Swaps in a nanobody against an MmcQ/YjbR family protein

The target is an MmcQ/YjbR family DNA-binding protein from Alphaproteobacteria.

Target sequence: MTTRDLTNKICASLPGSENSDPWKDVGKSADHDGPRHDVWKIGGKMYACVGSKTPGVSVKTDSIETAQMLIDVGLGTKAPYFHRSWVLLNEDVDEDELRHRLIGAYKIIRGKLTKKAQAALPPFEG

Starting nanobody, numbered sequentially along the chain: DVQLQASGGGSVQAGGSLRLSCVASQNISSLYGIGWYRQVPGSQRERVALINRRGIIYAGSVEGRFTISRDNAKNSIYLQMNNLKPEDSAVYYCRAYLRGGYWGQGTQVTVSS

Modelled complex:
Amino acid sequence: MTTRDLTNKICASLPGSENSDPWKDVGKSADHDGPRHDVWKIGGKMYACVGSKTPGVSVKTDSIETAQMLIDVGLGTKAPYFHRSWVLLNEDVDEDELRHRLIGAYKIIRGKLTKKAQAALPPFEG
Amino acid sequence: DVQLQASGGGSVQAGGSLRLSCVASQNISSLYGIGWYRQVPGSQRERVALINRRGIIYAGSVEGRFTISRDNAKNSIYLQMNNLKPEDSAVYYCRAYLRGGYWGQGTQVTVSS
């Protein structure tokens, strides 16, 4: 199972989590029939992204310090085009760490939604 | 949780040596990283030396003078600090990385002119 497949499986299981491919969704990409992007959102806000050409998965973390820690210990690199609190996790990250980081990213972004937006989502107890 | 116990601090003249030790509560080979940080009052903690799964990282200011090592049988890491300078005076902390970062108690290092 690829990192993309595992990411998509985990993210699809999270309540209210939505997948999109912005290039295919808007019909503007020269890569329309090329490798897909998987952008994962909660309440319309991105928490994880698997790019079409860059290996690994970009995830939101709770701080610049956390992102730097993951880089320091060799689990990821700077996520291009994202704030420094995001990290690009390597493809060799184990499944348990990947799941932890995806669920963490989901919780961070879900918690930043308004109370009304959160109440409109299916419950999350994790 | 990883519990860490650091020791080996003390006072020494400039040019001297000290060896810091840190004992972990679990098998250190299962950690993503383990190493040493230091802090002078009023400053942020800075990374001194780190063992991760890809190798060893040193701060530029200590490279060639400090050596991090580990003993998996004793669940311990060490920091050999040679040619100490007054600017090395700080509280030294060990830190382990698993799901998050875990800190040990600090140990004071004081280097006199």

Every structure and outcome here comes from a computer prediction of the interface, and none is measured.

1. Problem: In the binder's CDR3, Arg99 forms a salt bridge with target Glu97 and lies against Asp96 and His100, while Gly100 grazes target Met69. How does R99H+G100E compare with the starting design, our first reference? Solution: Predicted affinity rises sharply, and this variant becomes the reference. His99 fits against target Asp96, Glu97 and His100, hydrogen-bonds to Glu97, and adds a backbone hydrogen bond with His100 to the existing one with Arg101. Binder Glu100 also hydrogen-bonds to target His100. This richer polar network probably explains the gain, though neither swap can be credited alone.

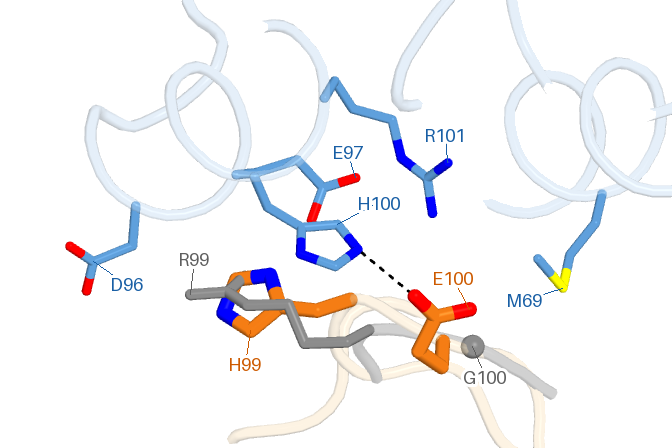
R99H+G100E beside target Asp96, Glu97, His100 and Arg101, with old side chains gray, new ones orange and target residues blue. Here and below, any dashes link polar atoms that lie close in one sampled model; some don't hold up in repeat predictions, and the text doesn't count them.

2. Problem: Binder Tyr32, in CDR1, touches target Val73 and Leu75 and hydrogen-bonds to Asp94, while binder His99 bonds to target Glu97. What does Y32R+H99Y do? Solution: The variant ranks lower and is dropped. Arg32 makes salt bridges with target Asp94 and Glu97 but leaves the hydrophobic pair. Tyr99 keeps the packing of histidine without its hydrogen bonds to target Glu97 and His100. The new charge pairs apparently cannot repay these losses.

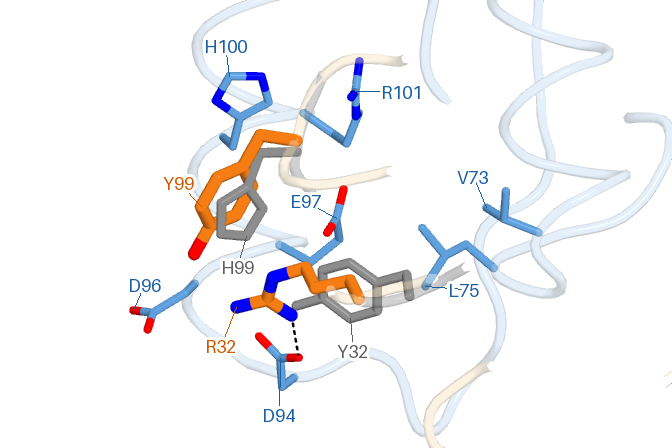
Y32R+H99Y near target Val73, Leu75, Asp94, Glu97 and His100.

3. Problem: Binder Tyr97, in CDR3, nestles among target Met69, Leu70, Val73 and Leu75 and hydrogen-bonds to Glu97 and Arg101. Binder Tyr32 bonds to target Asp94. What follows from Y32F+Y97V? Solution: Predicted affinity falls, so the reference stays. Phe32 still touches target Val73 and Leu75 but has no hydroxyl for Asp94. Val97 reaches only target Met69 and Val73. Lost hydrogen bonds and thinner hydrophobic cover may both contribute.

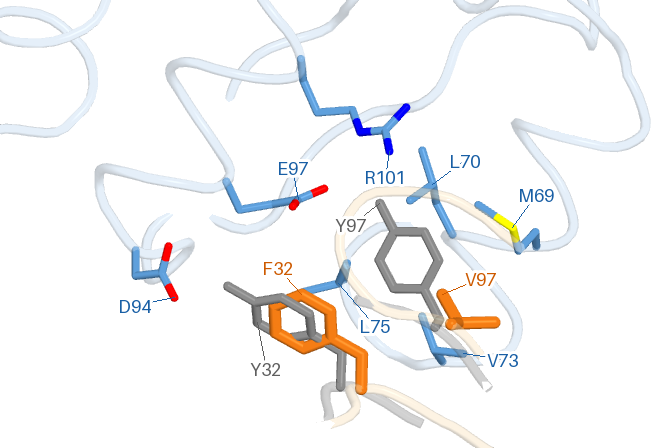
Y32F+Y97V among target Met69, Leu70, Val73, Leu75, Asp94 and Glu97.

4. Problem: Binder Gly33, in CDR1, just brushes target Val73. Binder Arg95, in CDR3, pairs with target Glu65 and rests on Met69. How does G33W+R95H fare? Solution: It ranks far lower and is discarded. The model finds no reliable placement for the binder, so there are no new contacts to read. One possibility is that tryptophan cannot fit where glycine sits close to the target.

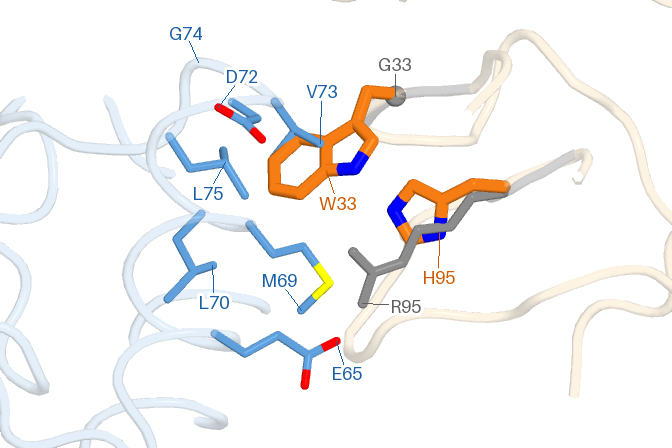
G33W+R95H laid onto the reference pose, near target Glu65, Met69 and Val73.

5. Problem: Binder Tyr32 contacts target Val73, Leu75 and Asp94, and its neighbor Gly33 lies at the edge of target Val73. What is the effect of Y32F+G33E? Solution: Predicted affinity is much lower, and the reference holds. The binder adopts a different pose, with Phe32 against target Glu97 and His100. Glu33 touches target Met69 and pairs with Arg101, but also approaches the like-charged Glu97. The rearrangement suggests that the original pose has little room for a side chain at binder position 33.

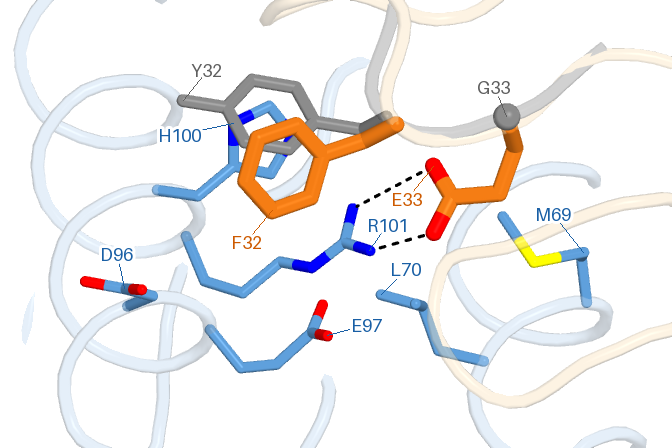
Y32F+G33E with the old binder laid onto the new pose, near target Met69, Glu97, His100 and Arg101.

6. Problem: In the binder's CDR2, Leu50 leans on target Asp72 and Val73, and Asn52 touches that valine and hydrogen-bonds to the Asp72 backbone. Where does L50Q+N52G rank? Solution: It ranks lower, and neither swap is kept. Gln50 contacts only target Val73, which Gly52 hardly reaches. Binder Arg53 gains a backbone hydrogen bond with that valine, but binder Tyr32 loses touch with it. A looser fit around target Asp72 and Val73 is the likely cost.

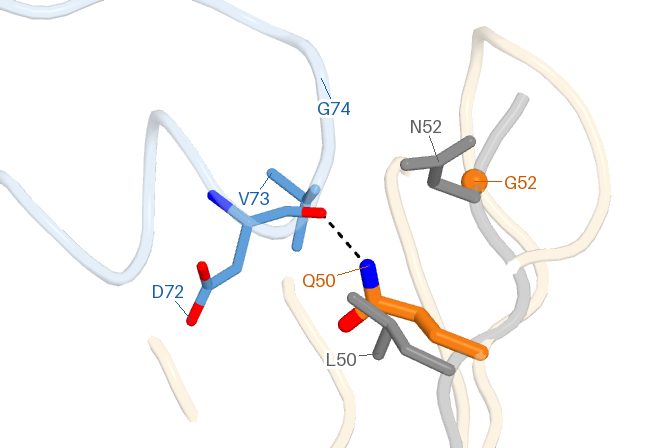
L50Q+N52G beside target Asp72, Val73 and Gly74.

7. Problem: Binder Arg53, in CDR2, has a salt bridge to target Asp94, and binder Tyr97 covers the hydrophobic patch around target Leu70 and Val73. What happens with R53G+Y97K? Solution: Predicted affinity falls steeply, leaving the reference in place. No dependable pose emerges. Glycine cannot make the salt bridge, and a charged lysine is probably a poor substitute for a ring on this greasy surface.

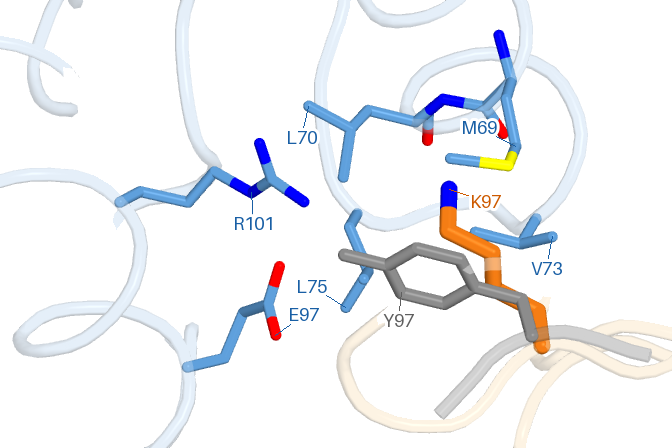
Y97K laid onto the reference pose, among target Met69, Leu70, Val73, Leu75 and Arg101.

8. Problem: Binder Arg95 pairs with target Glu65, while binder Tyr97 spans the patch from target Met69 to Glu97 and Arg101. How does R95G+Y97N compare? Solution: The variant ranks far lower and is set aside. Gly95 loses the salt bridge, and Asn97 still bonds to target Glu97 but misses Met69 and Leu70. The pose shifts, bringing binder Tyr37 and Trp103 onto target Met69 and pulling binder His99 off target Asp96 and Glu97. Shrinking both side chains seems to unseat CDR3.

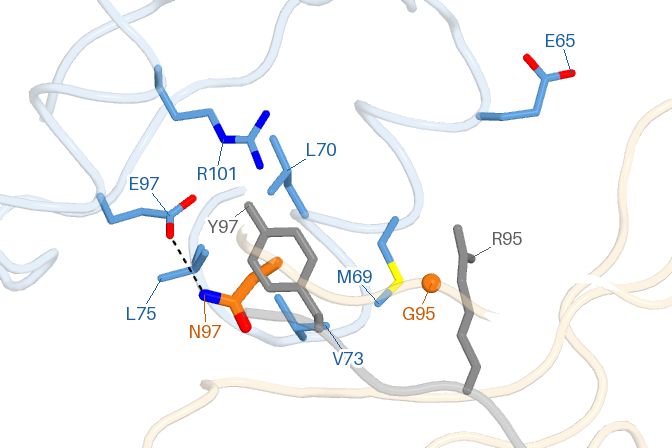
R95G+Y97N near target Glu65, Met69, Leu70, Val73 and Glu97.

9. Problem: Binder Arg54, in CDR2, skims target Gly74, Asn90 and Asp92, and binder His99 bonds with target Glu97, His100 and Arg101. What does R54K+H99R bring? Solution: Predicted affinity is far lower, so the reference is unchanged. Lys54 remains peripheral. Arg99 regains its salt bridge with target Glu97 but loses the backbone bond with His100, and binder Tyr32, Leu50 and Tyr97 each give up some packing. Together with step 1, this suggests that the fit of histidine matters more here than a full positive charge.

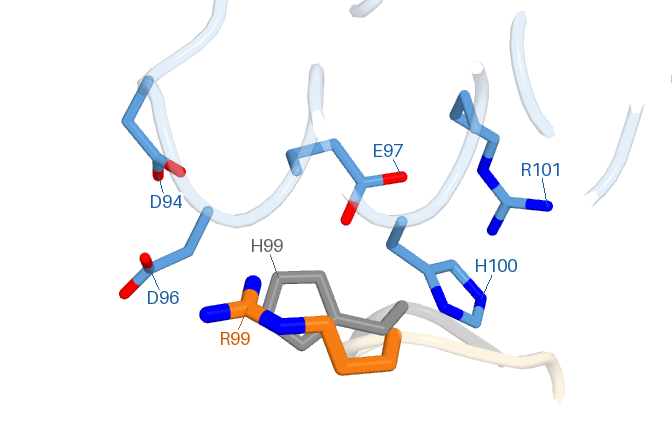
H99R beside target Asp94, Asp96, Glu97, His100 and Arg101.

10. Problem: Binder Tyr97 and His99 both rest against target Glu97 and hydrogen-bond to it. What comes of Y97D+H99K? Solution: The design ranks much lower and is not kept. Its pose is too uncertain to interpret. Plausibly, aspartate leaves the hydrophobic patch uncovered and repels target Glu97, while flexible lysine fails to reproduce the fit of histidine.

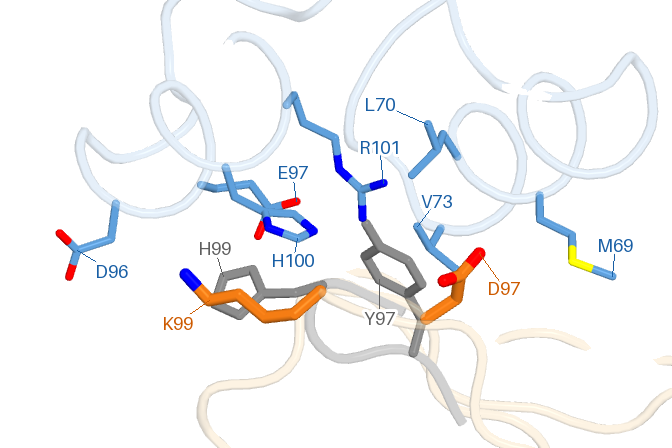
Y97D+H99K with target Met69, Val73, Asp96, Glu97 and His100.

11. Problem: Binder Arg95 bridges to target Glu65 and lies on Met69, which binder Gly101, also in CDR3, scarcely reaches. How does R95S+G101V do? Solution: Predicted affinity rises, and both swaps enter the reference. Ser95 gives up the salt bridge, but Val101 now presses on target Met69, joined by binder Tyr37 and Trp103. Better burial of the methionine appears to outweigh both the lost bridge and the approach of binder Glu100 to the like-charged target Asp62.

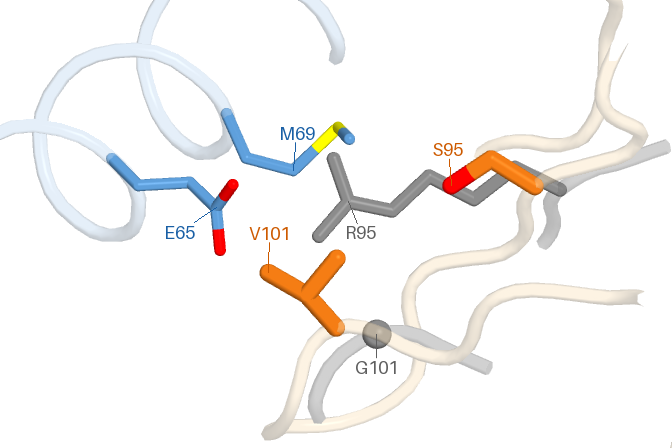
R95S+G101V beside target Glu65 and Met69.

12. Problem: Binder Asn52 touches target Val73 and bonds to the Asp72 backbone, while binder Val101 sits on target Met69. What is the result of N52R+V101I? Solution: The variant ranks higher and takes over as the reference. Arg52 keeps the contact with target Val73 without the hydrogen bond. Ile101 reaches target Glu65 as well as Met69, although binder Trp103 leaves the methionine. Binder Glu100 is no longer close to target Asp62. Broader packing and less repulsion may explain the gain, but the swaps are not tested separately.

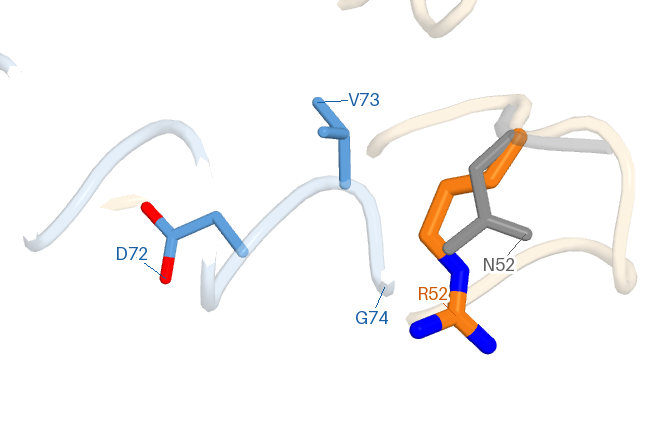
N52R next to target Asp72, Val73 and Gly74.

13. Problem: Binder Tyr32 now lies against target Leu75, Asp94 and Glu97, and binder His99 against target Asp96, Glu97 and His100. Where does Y32M+H99E land? Solution: Predicted affinity falls a long way, and the reference stands. Met32 retains only target Leu75. Glu99 keeps the backbone hydrogen bonds but withdraws from target Asp96 and Glu97, probably through charge repulsion. A salt bridge forms between binder Arg45 and target Glu65, while that between binder Arg53 and target Asp94 disappears.

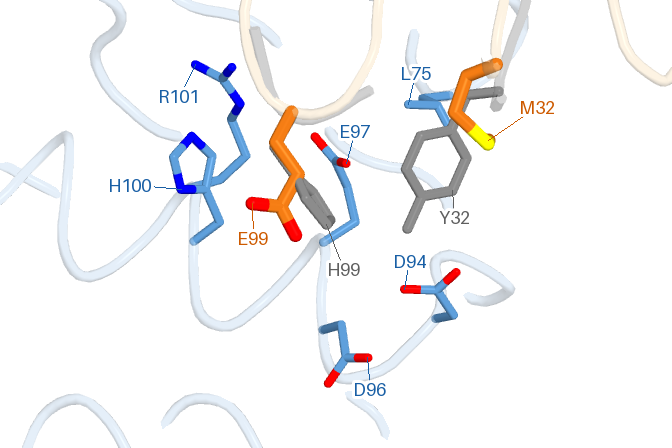
Y32M+H99E near target Leu75, Asp94, Asp96, Glu97 and His100.

14. Problem: Binder Tyr97 hydrogen-bonds to target Glu97 and Arg101 from the hydrophobic patch, and binder Ile101 contacts target Glu65 and Met69. What does Y97F+I101L change? Solution: Predicted affinity is lower, so both swaps are dropped. Leu101 keeps the same partners. Phe97 stays on target Met69, Leu70 and Val73 but loses Leu75 and the hydrogen bonds, and binder Arg53 and Arg54 lose their salt bridges. The missing hydroxyl is the likeliest cause, though leucine may contribute.

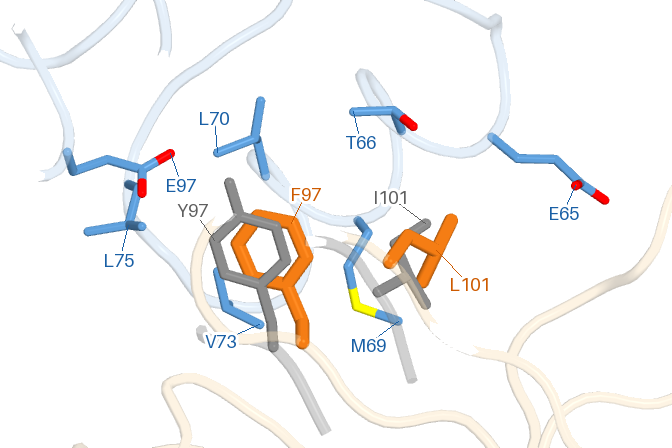
Y97F+I101L among target Glu65, Met69, Leu70, Val73 and Glu97.

15. Problem: Binder Tyr32 hydrogen-bonds to target Asp94, and in this reference binder Arg54 forms a salt bridge with target Asp92. How does Y32L+R54S rank? Solution: It ranks lower and is not carried forward. Leu32 only brushes target Val73, Leu75 and Glu97, and Ser54 finds no stable partner. Binder Trp103 gains contact with target Glu65 and Met69, which seemingly does not offset the lost links to the target's acidic loop.

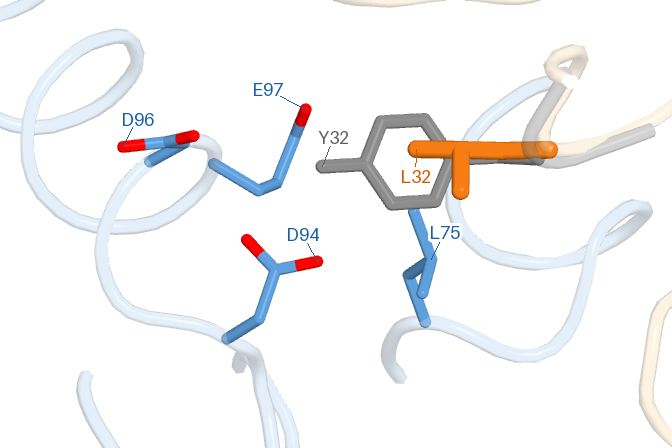
Y32L beside target Leu75, Asp94, Asp96 and Glu97.

16. Problem: Binder His99 sits against target Asp96, Glu97 and His100, and binder Ile101 covers target Glu65 and Met69. What follows from H99R+I101A? Solution: Predicted affinity falls sharply, and the reference remains. Arg99 forms salt bridges with target Asp94, Asp96 and Glu97, while binder Arg53 loses its own with Asp94. Ala101 touches only target Met69. Reduced packing and competition between the arginines may matter, but the contacts do not readily explain so large a fall.

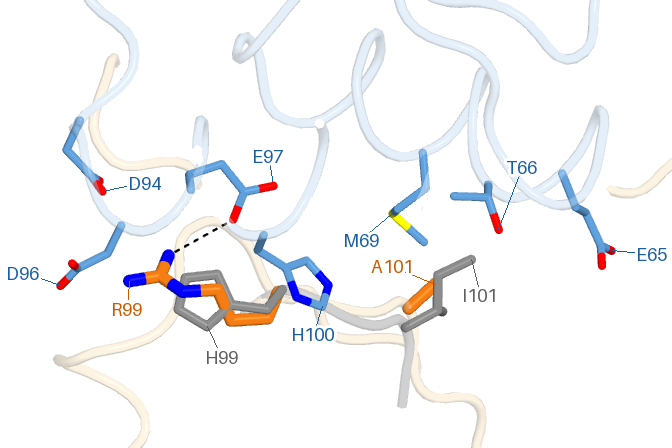
H99R+I101A with target Glu65, Met69, Asp94, Asp96 and Glu97.

17. Problem: Binder Leu50 touches target Asp72 and Val73, and binder Arg53 pairs with target Asp94. What is the effect of L50I+R53K? Solution: Predicted affinity is about the same, and the reference is retained. Ile50 contacts only target Asp72, Lys53 has no lasting contact, and binder Trp103 returns to target Met69. Either that gain offsets the losses, or the lost contacts may count for little.

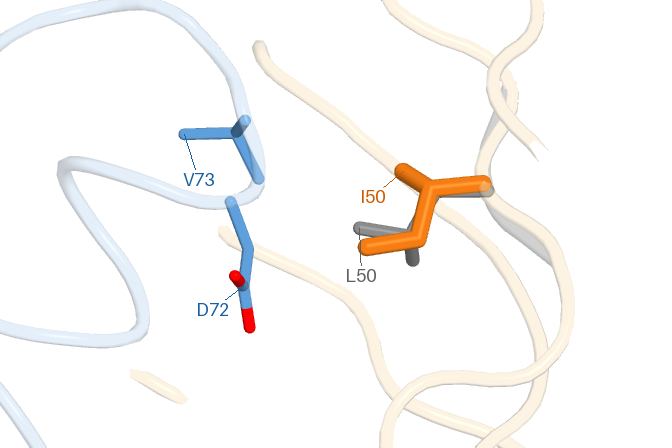
L50I beside target Asp72 and Val73.

The best design overall is the one from step 12. It carries N52R+R95S+R99H+G100E+G101I, ranks far higher than the start, and has a confidently predicted interface.

Final sequence: DVQLQASGGGSVQAGGSLRLSCVASQNISSLYGIGWYRQVPGSQRERVALIRRRGIIYAGSVEGRFTISRDNAKNSIYLQMNNLKPEDSAVYYCSAYLHEIYWGQGTQVTVSS

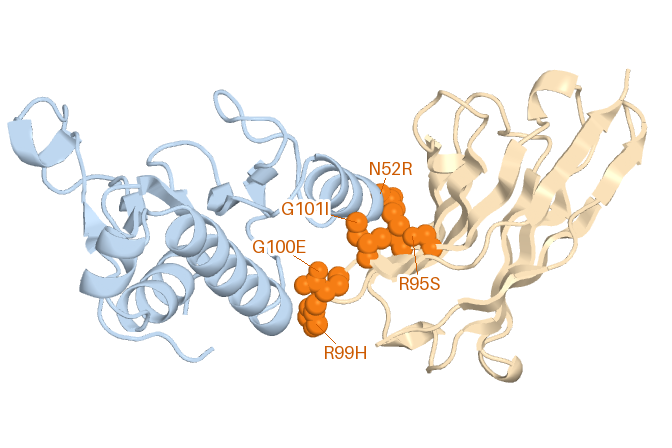
The whole final complex, with the target pale blue, the binder pale orange and the side chains that differ from the start as orange spheres.

The predictions favor an interface centered on CDR3. Binder position 97 needs tyrosine, which covers target Met69, Leu70, Val73 and Leu75 while hydrogen-bonding to Glu97 and Arg101. Binder His99 and Glu100 together suit the target helix bearing Asp96, Glu97 and His100. A branched hydrophobic residue at binder position 101, alongside a small serine at 95, suits target Met69.

Around this core, the predictions favor binder Tyr32 against target Leu75 and Asp94, and binder Leu50 and Arg52 against target Val73. The binder's framework residues Tyr37 and Arg47 supply polar partners for target Asp72. Binder Arg53 and Arg54 pair with target Asp94 and Asp92, although conservative swaps at binder positions 50 and 53 are tolerated together.

Because all swaps come in pairs, advice on single positions is an inference. On the binder, the predictions argue against replacing Tyr32 or Tyr97, putting a bulky or charged residue in place of Gly33, and exchanging His99 for arginine, lysine, glutamate or tyrosine, even where that adds salt bridges.